The binder in this study covers a surface of a peptidyl-prolyl cis-trans isomerase where the end of a helix, short stretches of strand and neighbouring loops meet. The patch mixes acidic and hydrophobic side chains with exposed backbone.

Target sequence: MTRAIMETSKGTINLDLFDQDAPKTVENFVKLSKDGFYDDLSFHRVIPNFMVQGGCPLGTGTGGPGYKIKCEINDNAHEAGSLSMAHAGKDTGGSQFFICHEAQPHLDGIHTVFGKTEDMDVVNQIAKGDKIVSVKIED

Starting nanobody (VHH) sequence: EVQLVESGGGLVQPGGSLTLSCAASGFTFSTFIMAWYRQAPGKKRELVAYILRNGIGYYMKSVKGRFTISRDNAKNSVYLQMNSLRAEDTAVYYCAAVLTSEGLRYWGQGTLVTVSS

Here is the predicted structure of the unmutated complex.
Amino acid sequence: MTRAIMETSKGTINLDLFDQDAPKTVENFVKLSKDGFYDDLSFHRVIPNFMVQGGCPLGTGTGGPGYKIKCEINDNAHEAGSLSMAHAGKDTGGSQFFICHEAQPHLDGIHTVFGKTEDMDVVNQIAKGDKIVSVKIED
Amino acid sequence: EVQLVESGGGLVQPGGSLTLSCAASGFTFSTFIMAWYRQAPGKKRELVAYILRNGIGYYMKSVKGRFTISRDNAKNSVYLQMNSLRAEDTAVYYCAAVLTSEGLRYWGQGTLVTVSS
């Protein structure tokens, strides 16, 4: 199981990535992380009791890596700490992701859940404008 | 004072090439993501390509394989090599500097590229 260490301006978020359940989504996230794509990007959309969203290179929510990936819908539910792919409709995800504050069952079957963290103390402190310092990949 | 000054625009035939340059001053160039946008007549300004601090470039689908973005941090400059130009590439091209963690975005004045027979 691939792991990512996301350093943020509020602390470290350790992510377990579901490379068996969402192989192309995980591959994309790993590649962008190793390229330094996420370095110094902001969490541009934070909604209390819902999620924190980041990974837009332009900080506006309209940016991405110049390509789209297909959704890899699987049996992982949106729970507290779930890492899921943001999109503007089926098969439109690119670089943007969100981490859930709490269960969001209405998103199950719509977004690709591709990882999870237990570091909810950090996730719950992230406010709009906080930054991703780096994302390092293990294994 | 922050300045981004584009140059290299002009008239070129379809299939031709141009190199755009953008010279930056008034900020710490090496800490910014640099981007090229374009605006065709009657259309919204659209992203073309951008380049990370470490020199890795990303491209919109419409230009991937034809355009190459590069930067020279020692010269505070970013470049757009445009090959295999098409009529639909006709636009004013704008240089932009972005530091999202600080909410900073700077724009140049633009340089016109016309692709016509």

All structures and binding outcomes here are computational estimates, and none has been measured. Residues are numbered sequentially along each chain, not by an antibody scheme. Each variant is made from, and compared with, the working design, the best so far. At first this is the starting nanobody, which cannot be placed reliably on the target.

## Variant 1: position 105

Mutating arginine 105 to glutamate in CDR3 lowers predicted affinity. The charge is reversed, but neither version has a dependable pose, so no contact explains the result. Arg105 stays.

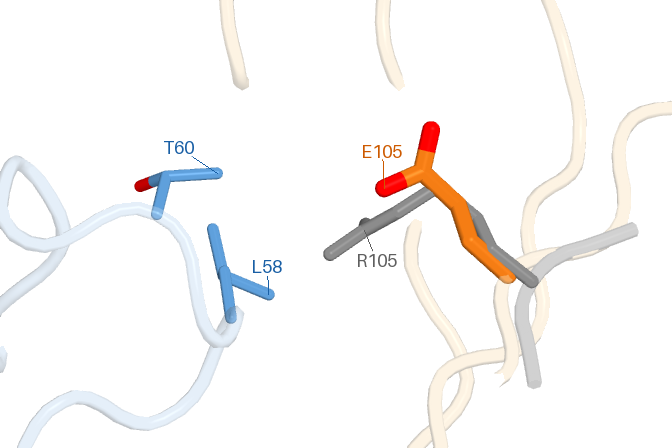
Arginine 105 to glutamate, with the old side chain in gray, the new one in orange and target residues Leu58 and Thr60 in blue. Each close-up shows one of several predicted models, with close polar atoms joined by dashes; only those that persist from model to model count as bonds in the text.

## Variant 2: positions 53 and 58

With two CDR2 mutations, arginine 53 to histidine and tyrosine 58 to alanine, the nanobody ranks lower. Its placement remains uncertain, and the loss cannot be assigned to either change. Both are dropped.

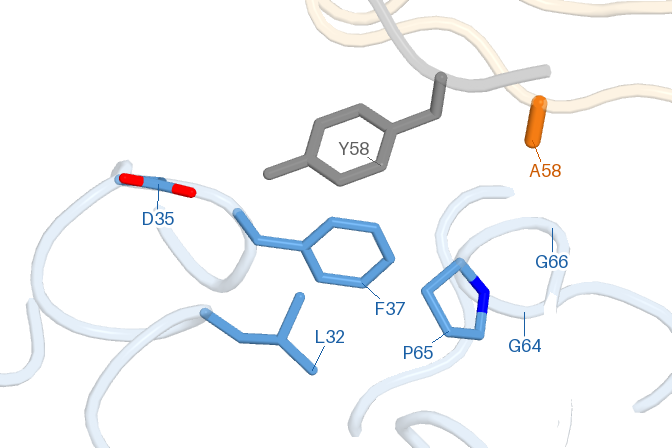
Tyrosine 58 to alanine, shown with target Leu32, Asp35, Phe37 and Pro65.

## Variant 3: position 103

Changing glycine 103 to asparagine leaves computed binding about the same. The new CDR3 side chain finds no lasting partner on the target, which fits a neutral result. Gly103 is retained.

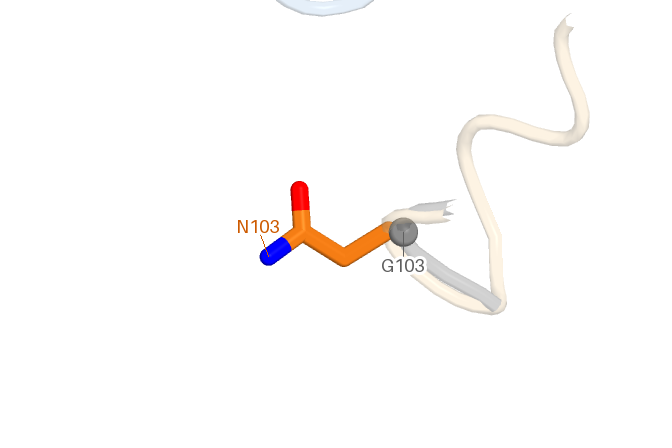
Glycine 103 to asparagine, with no target residue near enough to draw.

## Variant 4: positions 33 and 99

This variant combines isoleucine 33 to arginine in CDR1 with leucine 99 to arginine in CDR3, and it is predicted to bind far more tightly. A well-defined pose appears. Arg33 hydrogen-bonds to the backbone of target Phe37 and Asp39 and lies against Leu41, while Arg99 only grazes target Asp40.

Arginine suits exposed backbone because its guanidinium group can donate hydrogen bonds to several carbonyls at once. The contacts suggest a larger role for Arg33, although this variant does not separate the mutations. Both enter the working design.

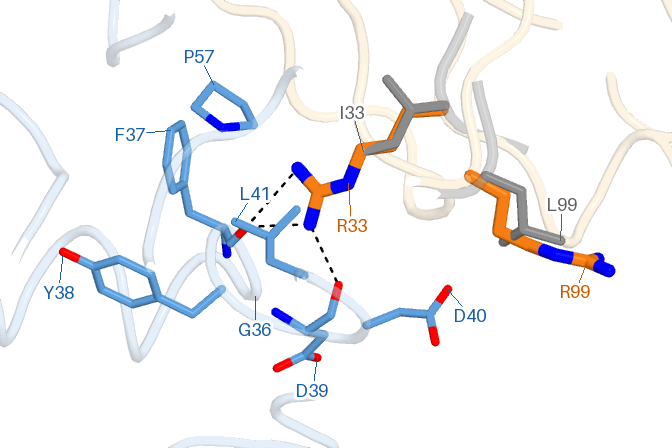
Isoleucine 33 to arginine and leucine 99 to arginine, with target Phe37, Asp39, Asp40 and Leu41.

## Variant 5: position 58

Computed binding goes down on mutating tyrosine 58 to phenylalanine. Either ring rests against target Leu32, Phe37 and Pro65, but only tyrosine hydrogen-bonds to Asp35. The missing hydroxyl is the likely cause, and the binder keeps Tyr58.

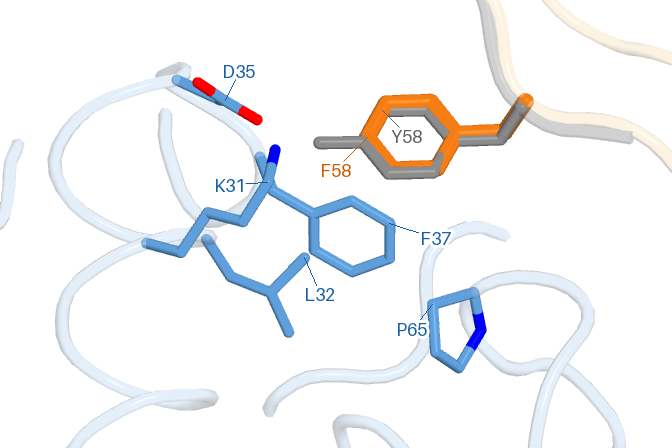
Tyrosine 58 to phenylalanine, with target Leu32, Asp35, Phe37 and Pro65.

## Variant 6: position 100

Threonine 100 to valine, in CDR3, gives higher predicted affinity. Threonine hydrogen-bonds to the backbone of target Asp40 and contacts Leu41, Leu58 and Gly59. Valine gives up that bond but still meets both leucines, and the binder's Ser101 gains a backbone-to-backbone hydrogen bond with Asp40.

A methyl group probably suits the leucines better than a hydroxyl does, while the neighbouring residue satisfies the target backbone. Val100 is carried forward.

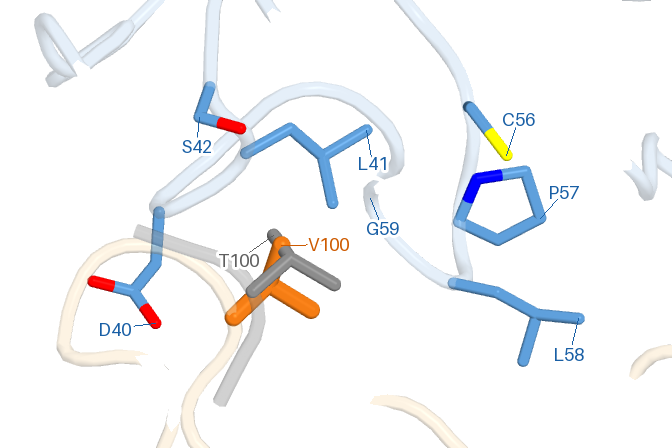
Threonine 100 to valine, with target Asp40, Leu41, Leu58 and Gly59.

## Variant 7: position 54

The CDR2 variant asparagine 54 to proline is predicted to bind worse. Asparagine hydrogen-bonds to the backbone of target Asp35, at the helix end, whereas proline merely brushes that residue. Proline has no hydrogen-bond donor and also restricts the loop, and either property could contribute. Asn54 remains.

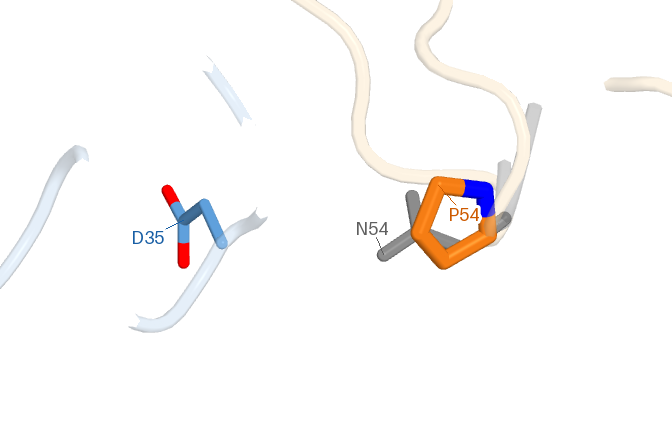
Asparagine 54 to proline, with target Asp35.

## Variant 8: position 102

Mutating glutamate 102 to leucine makes computed binding go up. Neither CDR3 side chain keeps in contact with the target, so the effect appears indirect. The binder's Arg99 now forms a salt bridge with target Asp40. Removing a carboxylate may free that arginine or ease repulsion from the acidic patch. Leu102 joins the working design.

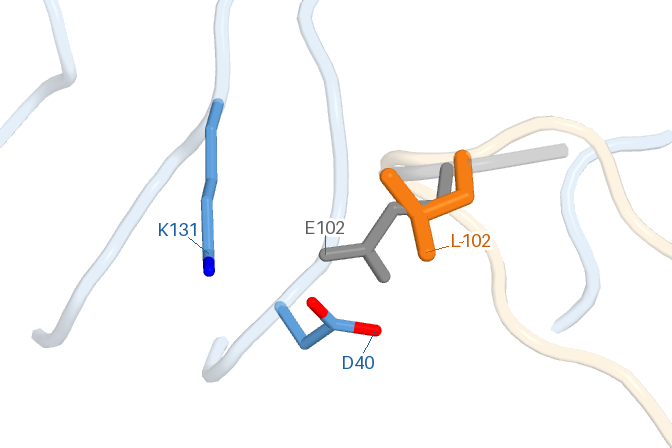
Glutamate 102 to leucine, with target Asp40 and Lys131.

## Variant 9: position 104

Leucine 104 to isoleucine, also in CDR3, ranks lower. Isoleucine reaches target Leu58, where leucine has no persistent contact, and other interactions appear, including a salt bridge from binder Arg53 to target Asp40.

Arg33, however, gains a bond to the backbone of target Gly36 while losing its bond to Pro57 and its packing against Leu41 and Leu58. This rearrangement may cost more than the new contacts return. Leu104 stays.

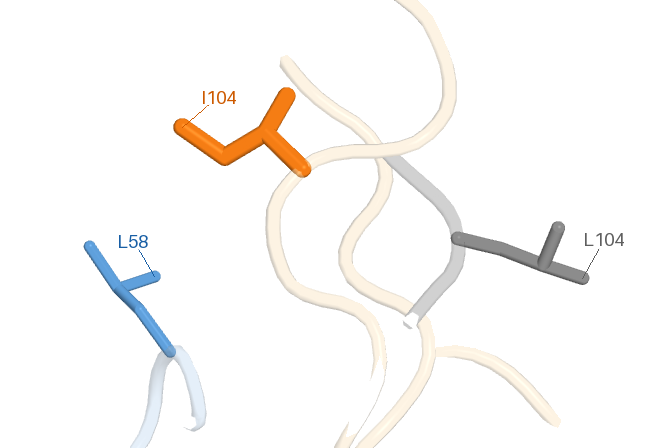
Leucine 104 to isoleucine, with target Leu58 and the old binder laid onto the new pose.

## Variant 10: positions 100 and 104

Predicted affinity is lower when valine 100 to threonine accompanies leucine 104 to isoleucine. Thr100 recovers its bond to the backbone of target Asp40 but loses the contacts that valine now makes with Leu58 and Gly59. Ile104 only skims Leu58, and Arg33 changes partners as in the previous variant.

The result agrees with the separate comparisons at both positions, and neither mutation is kept.

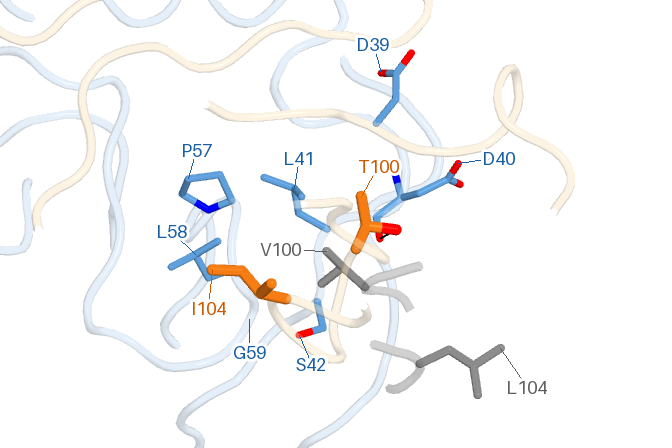
Valine 100 to threonine and leucine 104 to isoleucine, with target Asp40, Leu41, Leu58 and Gly59.

## Variant 11: positions 33 and 105

A variant carrying arginine 33 to isoleucine and arginine 105 to valine is predicted to bind far more weakly. In the working design, Arg33 bonds to the backbone of target Phe37, Asp39 and Pro57, and Arg105 to that of Leu58. Aliphatic side chains cannot make such bonds: Ile33 hardly reaches Pro57, and Val105 holds no contact.

Binder Tyr50 and Val98 also lose their packing against target Leu58. The share of each mutation is unresolved, and both arginines stay.

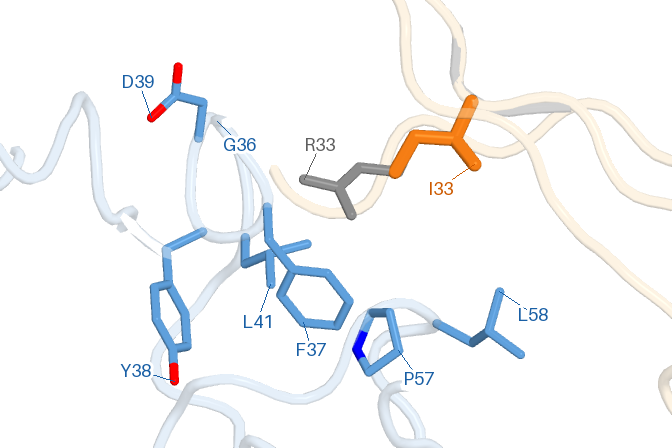
Arginine 33 to isoleucine, with target Phe37, Asp39, Leu41, Pro57 and Leu58.

## Variant 12: position 33

Arginine 33 to serine, on its own, sends computed binding sharply down. Serine can hydrogen-bond but seems too short to reach the target, and all of arginine's contacts disappear. Binder Leu47, Tyr50 and Val98 come away from target Leu58 as well.

This single mutation shows the importance of Arg33, which is retained, and suggests that it also supports the packing around it.

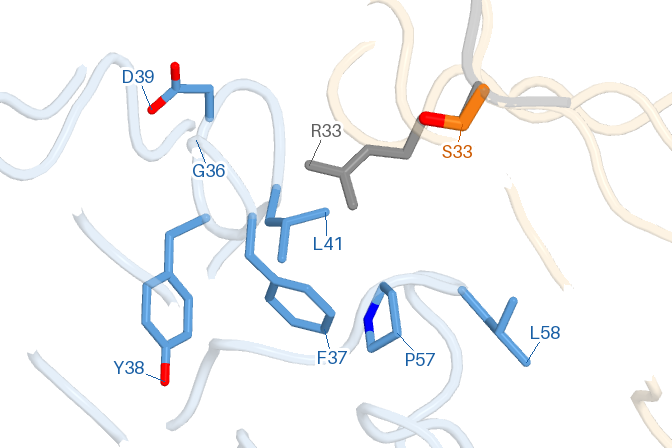
Arginine 33 to serine, with target Phe37, Asp39, Leu41, Pro57 and Leu58.

## Variant 13: position 101

Changing serine 101 to asparagine yields a variant that ranks far lower. The backbone bond to target Asp40 survives, as does packing against Asp40 and Lys131, but serine's side-chain hydrogen bond to Asp40 is lost. Binder Arg53 replaces Arg99 as that aspartate's salt-bridge partner, and Arg33 lets go of target Pro57 and Leu58.

The small hydroxyl apparently fits a polar network that the larger amide disturbs. Ser101 is kept.

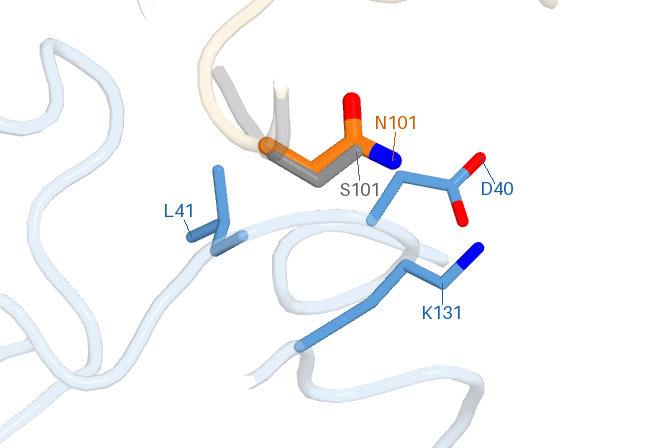
Serine 101 to asparagine, with target Asp40, Leu41 and Lys131.

## Variant 14: position 52

With leucine 52 to valine in CDR2, the nanobody is predicted to bind worse. Leucine sits against target Phe37, while the shorter valine makes only glancing contact with Asp35, Gly36 and Phe37.

Binder Arg53 gains a salt bridge with target Asp39, but Arg33 again loses Pro57 and Leu58, and framework Leu47 loses Leu58 too. Leucine's reach probably helps to seat the wider interface, and Leu52 remains.

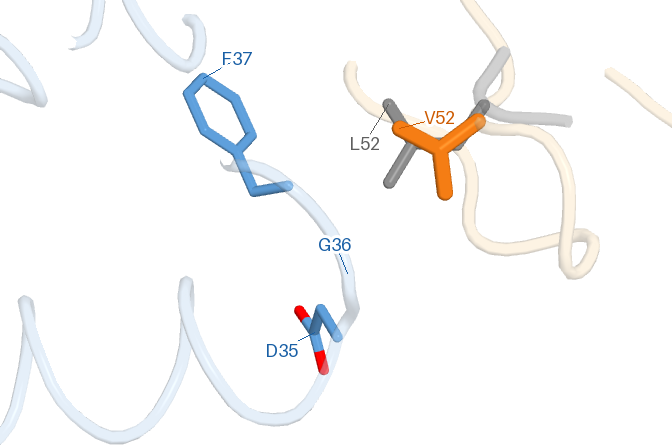
Leucine 52 to valine, with target Asp35, Gly36 and Phe37.

## Variant 15: position 50

Predicted affinity is much lower for tyrosine 50 to arginine. This CDR2 tyrosine nestles against target Phe37, Pro57 and Leu58 and hydrogen-bonds to the backbone of Gly64. With arginine, the complex no longer has a trustworthy pose, so its contacts are unknown. A flexible, charged side chain is plausibly a poor substitute for a ring among these nonpolar residues. Tyr50 stays.

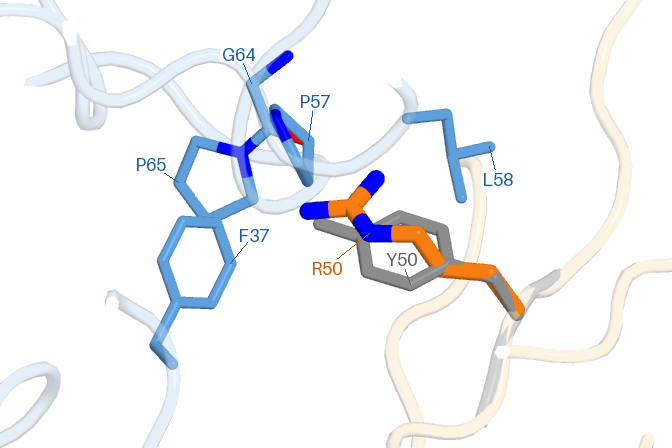
Tyrosine 50 to arginine, laid onto the earlier design's pose, with target Phe37, Pro57, Leu58 and Gly64.

## The final design and the target's preferences

The best design overall is variant 8, which carries isoleucine 33 to arginine, leucine 99 to arginine, threonine 100 to valine and glutamate 102 to leucine. It is predicted to bind far better than the starting nanobody, and its interface is modelled with confidence.

Final sequence: EVQLVESGGGLVQPGGSLTLSCAASGFTFSTFRMAWYRQAPGKKRELVAYILRNGIGYYMKSVKGRFTISRDNAKNSVYLQMNSLRAEDTAVYYCAAVRVSLGLRYWGQGTLVTVSS

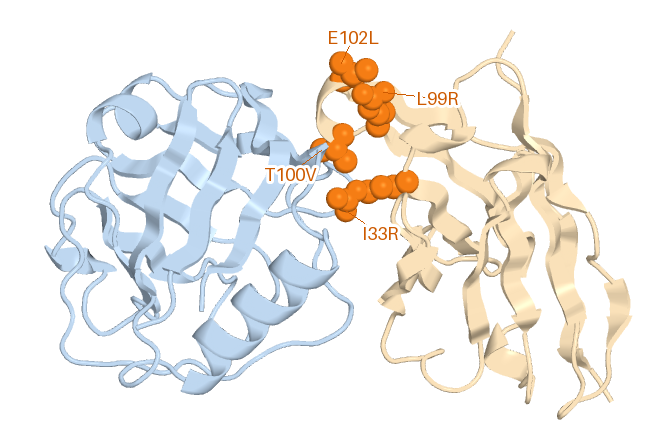
The final complex, with the target in pale blue, the binder in pale orange and the side chains that differ from the start as orange spheres.

The predictions favor a binder that hydrogen-bonds to the target's exposed backbone while covering the hydrophobic side chains beside it. Arginine at binder position 33 does both, linking the Phe37 and Pro57 loops. Around target Phe37, the preferred binder residues are tyrosines at 50 and 58, each supplying a ring and a hydroxyl, and leucine at 52. Asparagine at 54 adds a bond to the helix end.

In CDR3, the predictions favor nonpolar valine at 100 against target Leu41 and Leu58, with a small hydroxyl at 101 and arginine at 99 engaging Asp40. They also prefer leucine to glutamate at 102, and retain Arg105 beside the backbone of target Leu58.

The changes to avoid are a short side chain at 33, arginine at 50 and asparagine at 101, followed by valine at 52, proline at 54, loss of the hydroxyl at 58 and isoleucine at 104. New contacts are no assurance of a gain: every variant that loosens the hold of Arg33 on target Pro57 and Leu58 is predicted to bind more weakly, even when it forms a salt bridge elsewhere.